# Shaping a minibinder against a phage morphogenesis protein

The target is the HK97-gp10 family putative phage morphogenesis protein from Limosilactobacillus reuteri.

Target sequence: MSGNYIKLEGATEIANALRDKQHMTAVKAIVKRNGAMLQSRAQDNMDKAYIKGYSTGATKRSTTLKTADSGLTAIVAPHTAYFSYLEYGTRFMEAKPTLGPALTYQAVQFVNELNRLFK

Starting binder: MKKEELEEQLEKLKEAAEKGEFDEELAKYIQEKAKEMAKENEGKDPIFQLILAQIQKLLDGALILN

All structures and binding effects here are model predictions, not experimental findings.

## The first helix and the contact with target Glu9

Problem 1. Determine whether predicted binding rises after Leu10→Ile in the binder's first helix.

Solution. No, it falls sharply. Leu10 rests against target Val108, whereas the variant cannot be placed reliably. Isoleucine branches closer to the backbone, which may suit this helical site poorly.

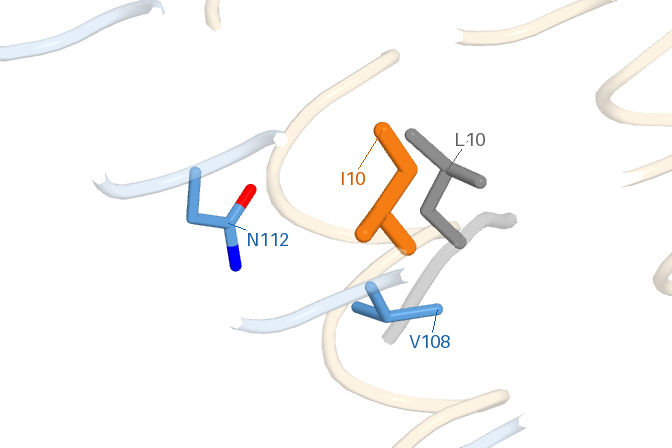
Leu10→Ile near target Val108 and Asn112, with the old side chain gray, the new one orange and target residues blue. Throughout, dashed lines are the polar contacts of just the one model drawn; the text follows the consensus of the predictions, so the two can differ.

Problem 2. Would Lys57→Val, in the third helix, be considered an affinity-maturing change?

Solution. No, predicted affinity stays about flat. Both side chains lie against target Glu9, and binder Glu7 gains a salt bridge to target Lys119. The starting design remains the baseline, the best so far.

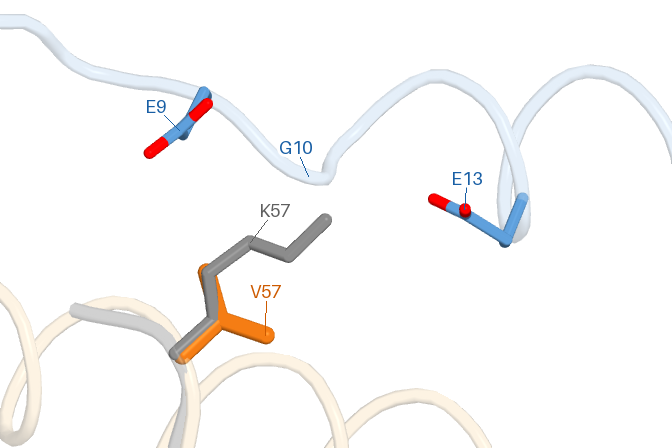
Lys57→Val beside target Glu9 and Glu13.

Problem 3. Is Glu18→Gly with Gly20→Ala, in the first helix and following loop, an upgrade?

Solution. No, a large predicted downgrade, with no dependable binding arrangement. Glu18 leans on target Tyr105, while Gly20 grazes target Pro101. Removing that side chain or stiffening the loop could each be responsible.

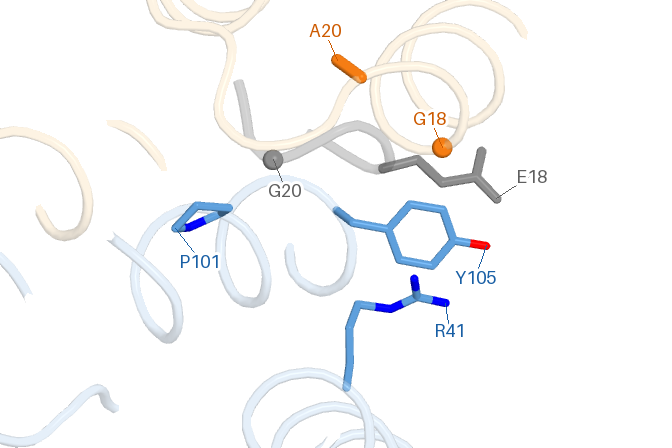
Glu18→Gly and Gly20→Ala near target Pro101 and Tyr105.

## The third helix along target Lys7 to Glu9

Problem 4. Is the interaction likely to be reinforced by Gln54→Ser with Gly61→Gln?

Solution. Yes, likely reinforced, and the pair enters the baseline. Gln54 hydrogen-bonds to the target's Glu9 backbone and touches Gly10, Ile14 and Leu114, while serine makes only glancing contact. However, Gln61 packs against target Leu103, which glycine merely skims, and hydrogen-bonds to the target's Lys7 backbone. That may outweigh the losses, though neither substitution is tested alone.

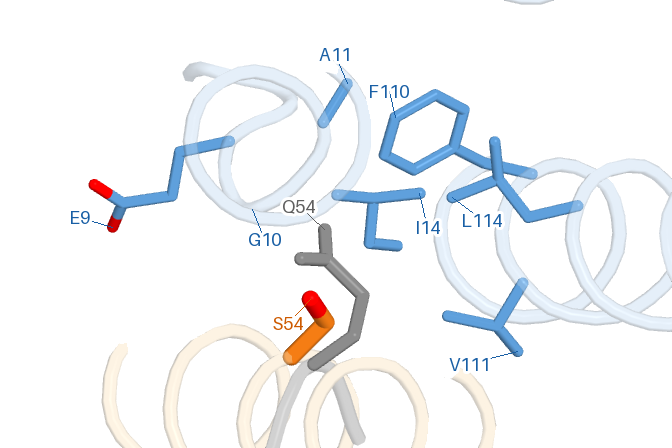
Gln54→Ser among target Glu9, Gly10, Ile14 and Leu114.

Problem 5. Report the expected binding outcome of Leu13→Ile, in the first helix, with Leu58→Val.

Solution. Likely impaired relative to the baseline. Residue 13 trades target Thr104 for Val108. Leu58 reaches target Leu8, Ala107 and Phe110, but valine retains only Ala107, plausibly giving up packing without offering a polar bond in return.

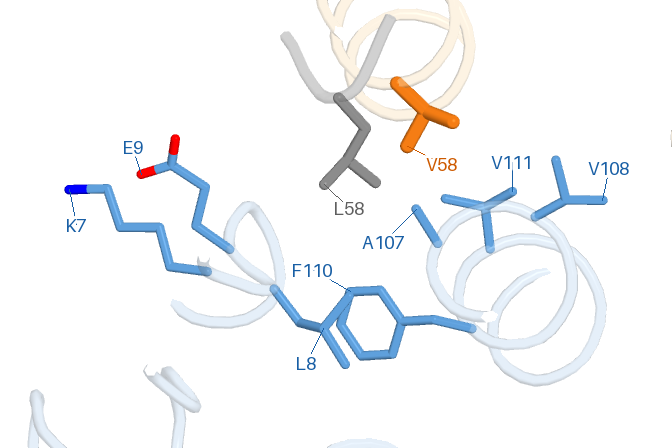
Leu58→Val near target Leu8, Ala107 and Phe110.

Problem 6. Would Gln61→Lys with Ala62→Lys make the binder better?

Solution. Probably not; it looks worse. Residue 61 loses its bond to the target's Lys7 backbone and only brushes Leu103, while residue 62 stays marginal. Binder Leu63 picks up contacts as Leu65 sheds them. The result is consistent with Gln61's bond being useful.

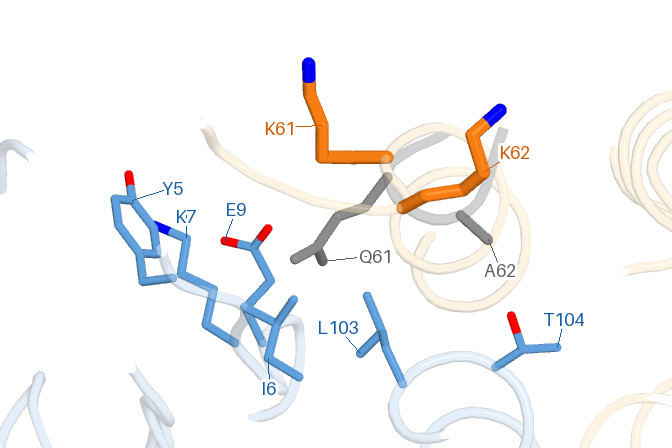
Gln61→Lys and Ala62→Lys near target Ile6, Lys7 and Leu103.

Problem 7. Determine whether predicted binding rises after Ala62→Gln alone.

Solution. No, it falls steeply. Alanine scarcely meets target Leu103 and Thr104, whereas glutamine packs against both and hydrogen-bonds to Thr104. Binder Asn66 loses its packing on target Gly100, but the contacts do not explain so large a drop. With lysine also faring poorly, position 62 may need to stay small.

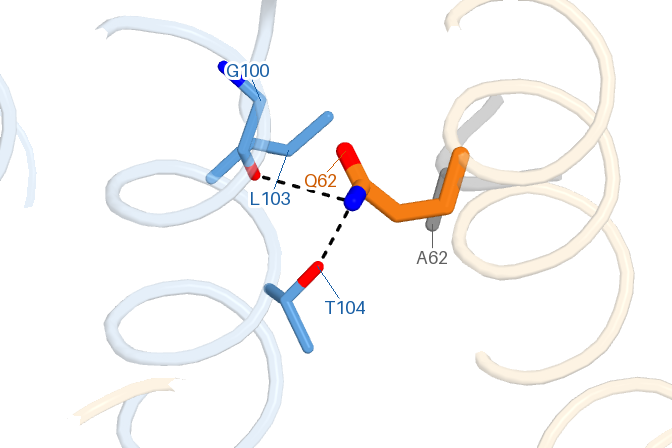
Ala62→Gln beside target Gly100, Leu103 and Thr104.

Problem 8. Would Glu42→Lys, in a loop, with Leu58→Asn be considered an affinity-maturing change?

Solution. Yes, it matures predicted affinity, and both are carried forward. Residue 42 makes no lasting target contact in either form. Asn58 gives up target Leu8 and Phe110, keeps Ala107, and both touches Glu9 and hydrogen-bonds to its backbone. A short amide plausibly suits that backbone, although the charge reversal at 42 could also contribute.

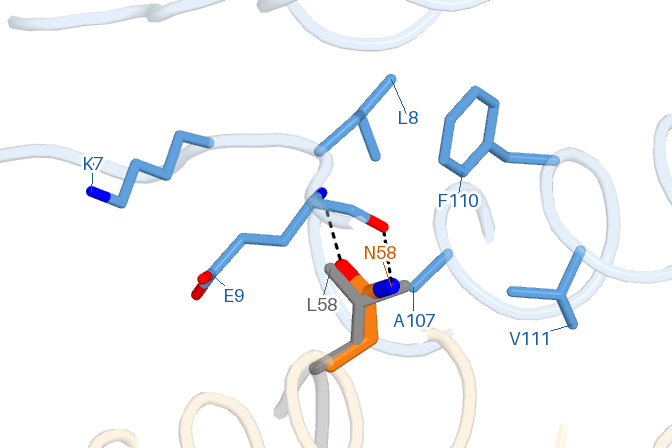
Leu58→Asn near target Leu8, Glu9 and Ala107.

Problem 9. Is Lys57→Tyr an upgrade?

Solution. No, a predicted downgrade. In this baseline, Lys57 forms a salt bridge with target Glu13. Tyrosine keeps the contact with target Glu9 but loses the bridge, and binder Asn58 stops packing on Glu9. Valine may have been tolerated earlier because that baseline had no such bridge to lose.

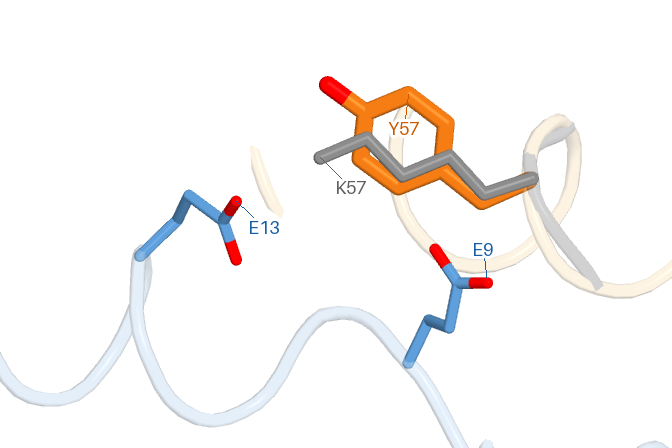
Lys57→Tyr beside target Glu9 and Glu13.

## Both helices against the target's long helix

Problem 10. Is the interaction likely to be reinforced by Leu13→Ala with Ile55→Leu?

Solution. No, likely undermined badly. Alanine loses Leu13's contact with target Thr104, while Leu55 keeps target Val111 and adds Ala107. The binder shifts, with its Lys14 leaving target Val108 and its Ala17 leaving target Thr104. Either substitution could disturb how the helices sit.

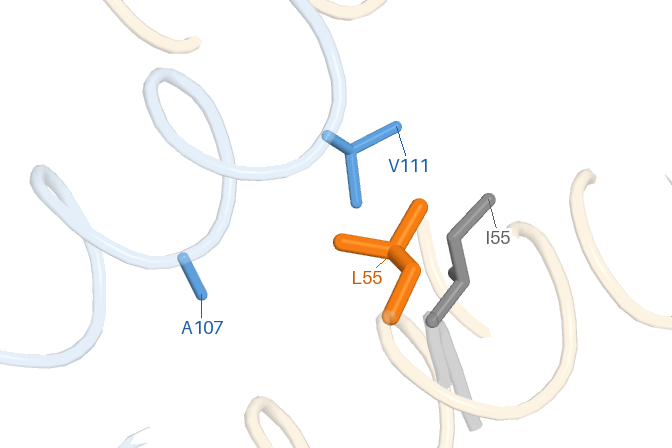
Ile55→Leu against target Ala107 and Val111.

Problem 11. Report the expected binding outcome of Ser54→Leu with Lys57→Leu.

Solution. Likely impaired relative to the baseline. Ser54 by now hydrogen-bonds to the target's Glu9 backbone, and leucine replaces that bond with packing on target Gly10, Val111 and Leu114. Leu57 loses the bridge to target Glu13, and binder Asn58 lets go of target Glu9. Hydrophobic contact seems a poor exchange for this polar network.

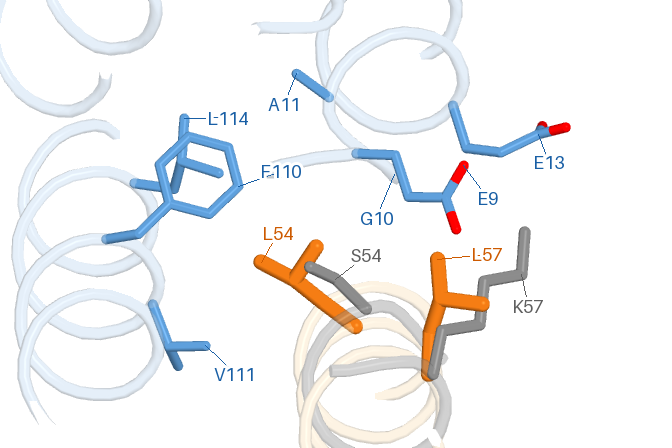
Ser54→Leu and Lys57→Leu near target Glu9, Glu13 and Leu114.

Problem 12. Would Leu10→Asp with Leu65→Phe make the binder better?

Solution. Probably not; it looks much worse, and its placement is uncertain. Leu10 covers target Val108, and Leu65 touches target Gly3 and Leu103. A charge against valine is a plausible culprit, but the paired change leaves that unproven.

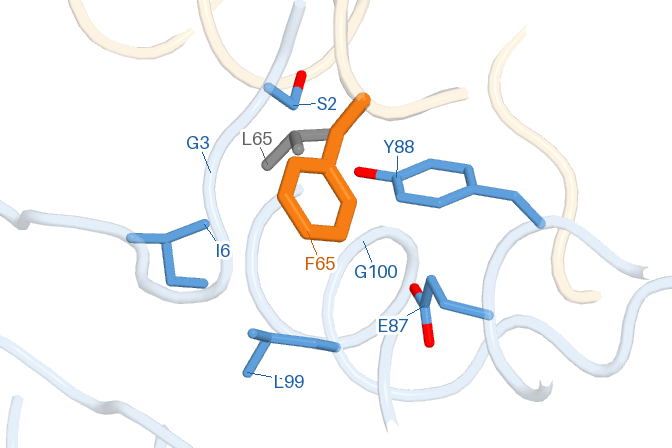
Leu65→Phe near target Gly3, Ile6 and Tyr88.

Problem 13. Determine whether predicted binding rises after Glu7→Asp with Ala17→Leu.

Solution. No, it falls a long way. The shorter Asp7 exchanges salt bridges to target Arg116 and Lys119 for a hydrogen bond to Asn115. Residue 17 keeps target Tyr105 but moves from Thr104 to Val108, and binder Leu10, Leu13 and Lys14 each lose packing. Extra bulk may displace the helix, compounding the lost charge pairing.

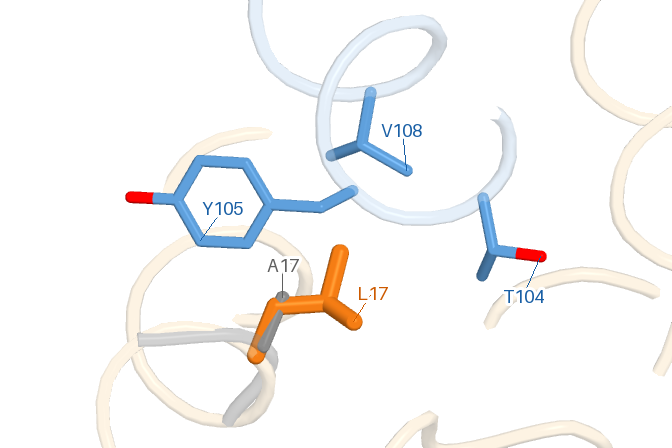
Ala17→Leu near target Thr104, Tyr105 and Val108, with the old binder laid onto the new pose.

## Around target Asn115, Glu9 and Tyr105

Problem 14. Would Phe48→Tyr, in the third helix, be considered an affinity-maturing change?

Solution. Yes, it matures predicted affinity and joins the baseline. Both rings only graze target Asn115, and binder Leu65 loses target Leu103, so the contacts do not explain the gain.

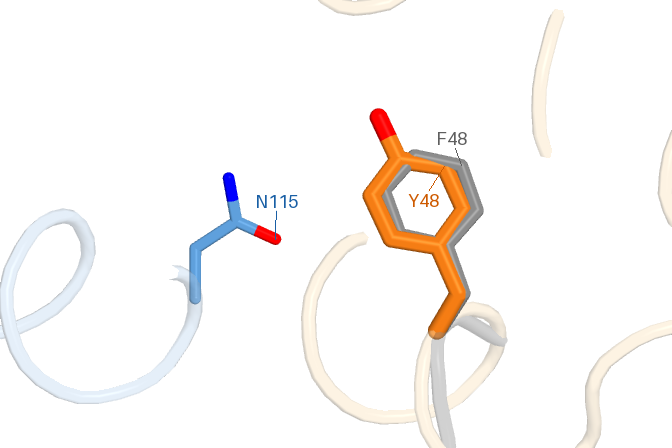
Phe48→Tyr beside target Asn115.

Problem 15. Is Asn58→Lys an upgrade?

Solution. No, a severe predicted downgrade, with no trustworthy placement on the target. Asn58 bonds to the target's Glu9 backbone and rests on Ala107. A long, charged side chain probably fits poorly in a site that accommodates leucine or asparagine.

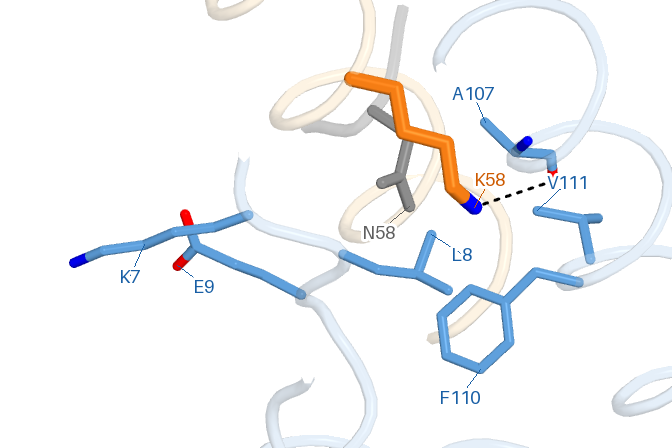
Asn58→Lys near target Glu9, Ala107 and Phe110.

Problem 16. Is the interaction likely to be reinforced by Leu50→Ile with Leu65→Phe?

Solution. No, likely undermined. Residue 50 keeps target Glu13 and Ile14. Phe65 leaves target Gly3 for Ile6, Phe83, Glu87, Leu99 and Gly100, and forms a backbone hydrogen bond with target Tyr88. These richer contacts do not account for the decline, and neither substitution is isolated.

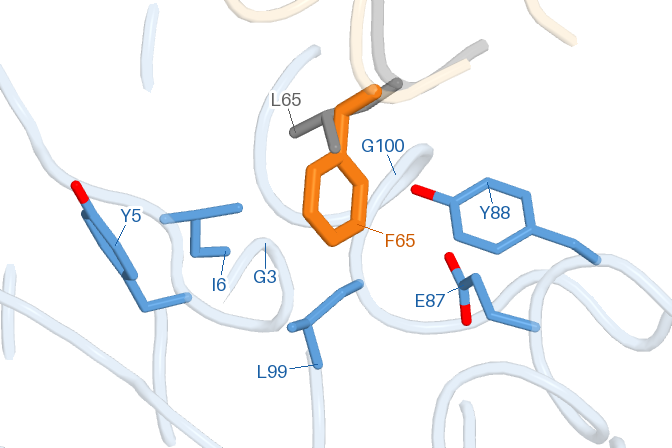
Leu65→Phe among target Ile6, Glu87, Tyr88 and Leu99.

Problem 17. Report the expected binding outcome of Lys14→Gln with Ser54→Asp.

Solution. Likely much impaired relative to the baseline. Gln14 preserves lysine's contacts with target Tyr105, Val108 and Gln109, adding a bond to the Tyr105 backbone. Asp54 touches target Gly10 but loses the bond to Glu9's backbone, and binder Glu11 loses its bond to target Asn112. An acid near target Glu9 and Glu13 may be repelled, though Gln14 could share responsibility.

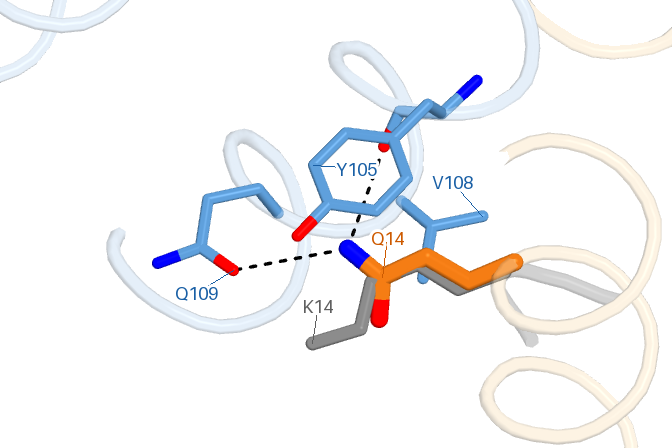
Lys14→Gln against target Tyr105, Val108 and Gln109.

## What this target wants from a binder

The best design carries Glu42→Lys, Phe48→Tyr, Gln54→Ser, Leu58→Asn and Gly61→Gln. It is predicted to bind far better than the start, with a confidently modelled interface.

Final binder: MKKEELEEQLEKLKEAAEKGEFDEELAKYIQEKAKEMAKENKGKDPIYQLILASIQKNLDQALILN

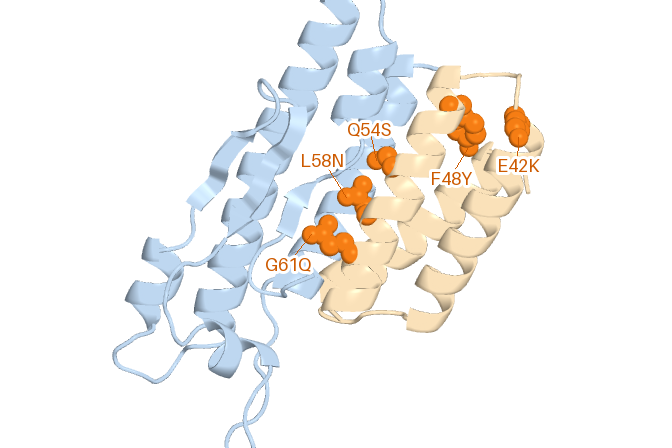
The whole final complex, with the target pale blue, the binder pale orange and side chains that differ from the start as orange spheres.

Along the target's Thr104 to Val111 stretch, the predictions favor keeping the binder's close nonpolar fit: Leu10, Leu13, Ile55 and a small Ala17, supported by Lys14 and Glu18 against target Tyr105. Binder Glu7 supplies an acid for target Lys119. Tyrosine is preferred to phenylalanine at 48, for unclear reasons.

Along the target's Lys7 to Glu13 stretch, they favor polar partners: neutral Ser54, Asn58 and Gln61 bonding to backbone, and positive Lys57 pairing with target Glu13.

They disfavor isoleucine at binder position 10, larger residues at 62, lysine at 58 and tyrosine at 57. Paired substitutions also caution against leucine or aspartate at 54, bulk at 17 and phenylalanine at 65. Added contacts alone are an unreliable guide to predicted binding here.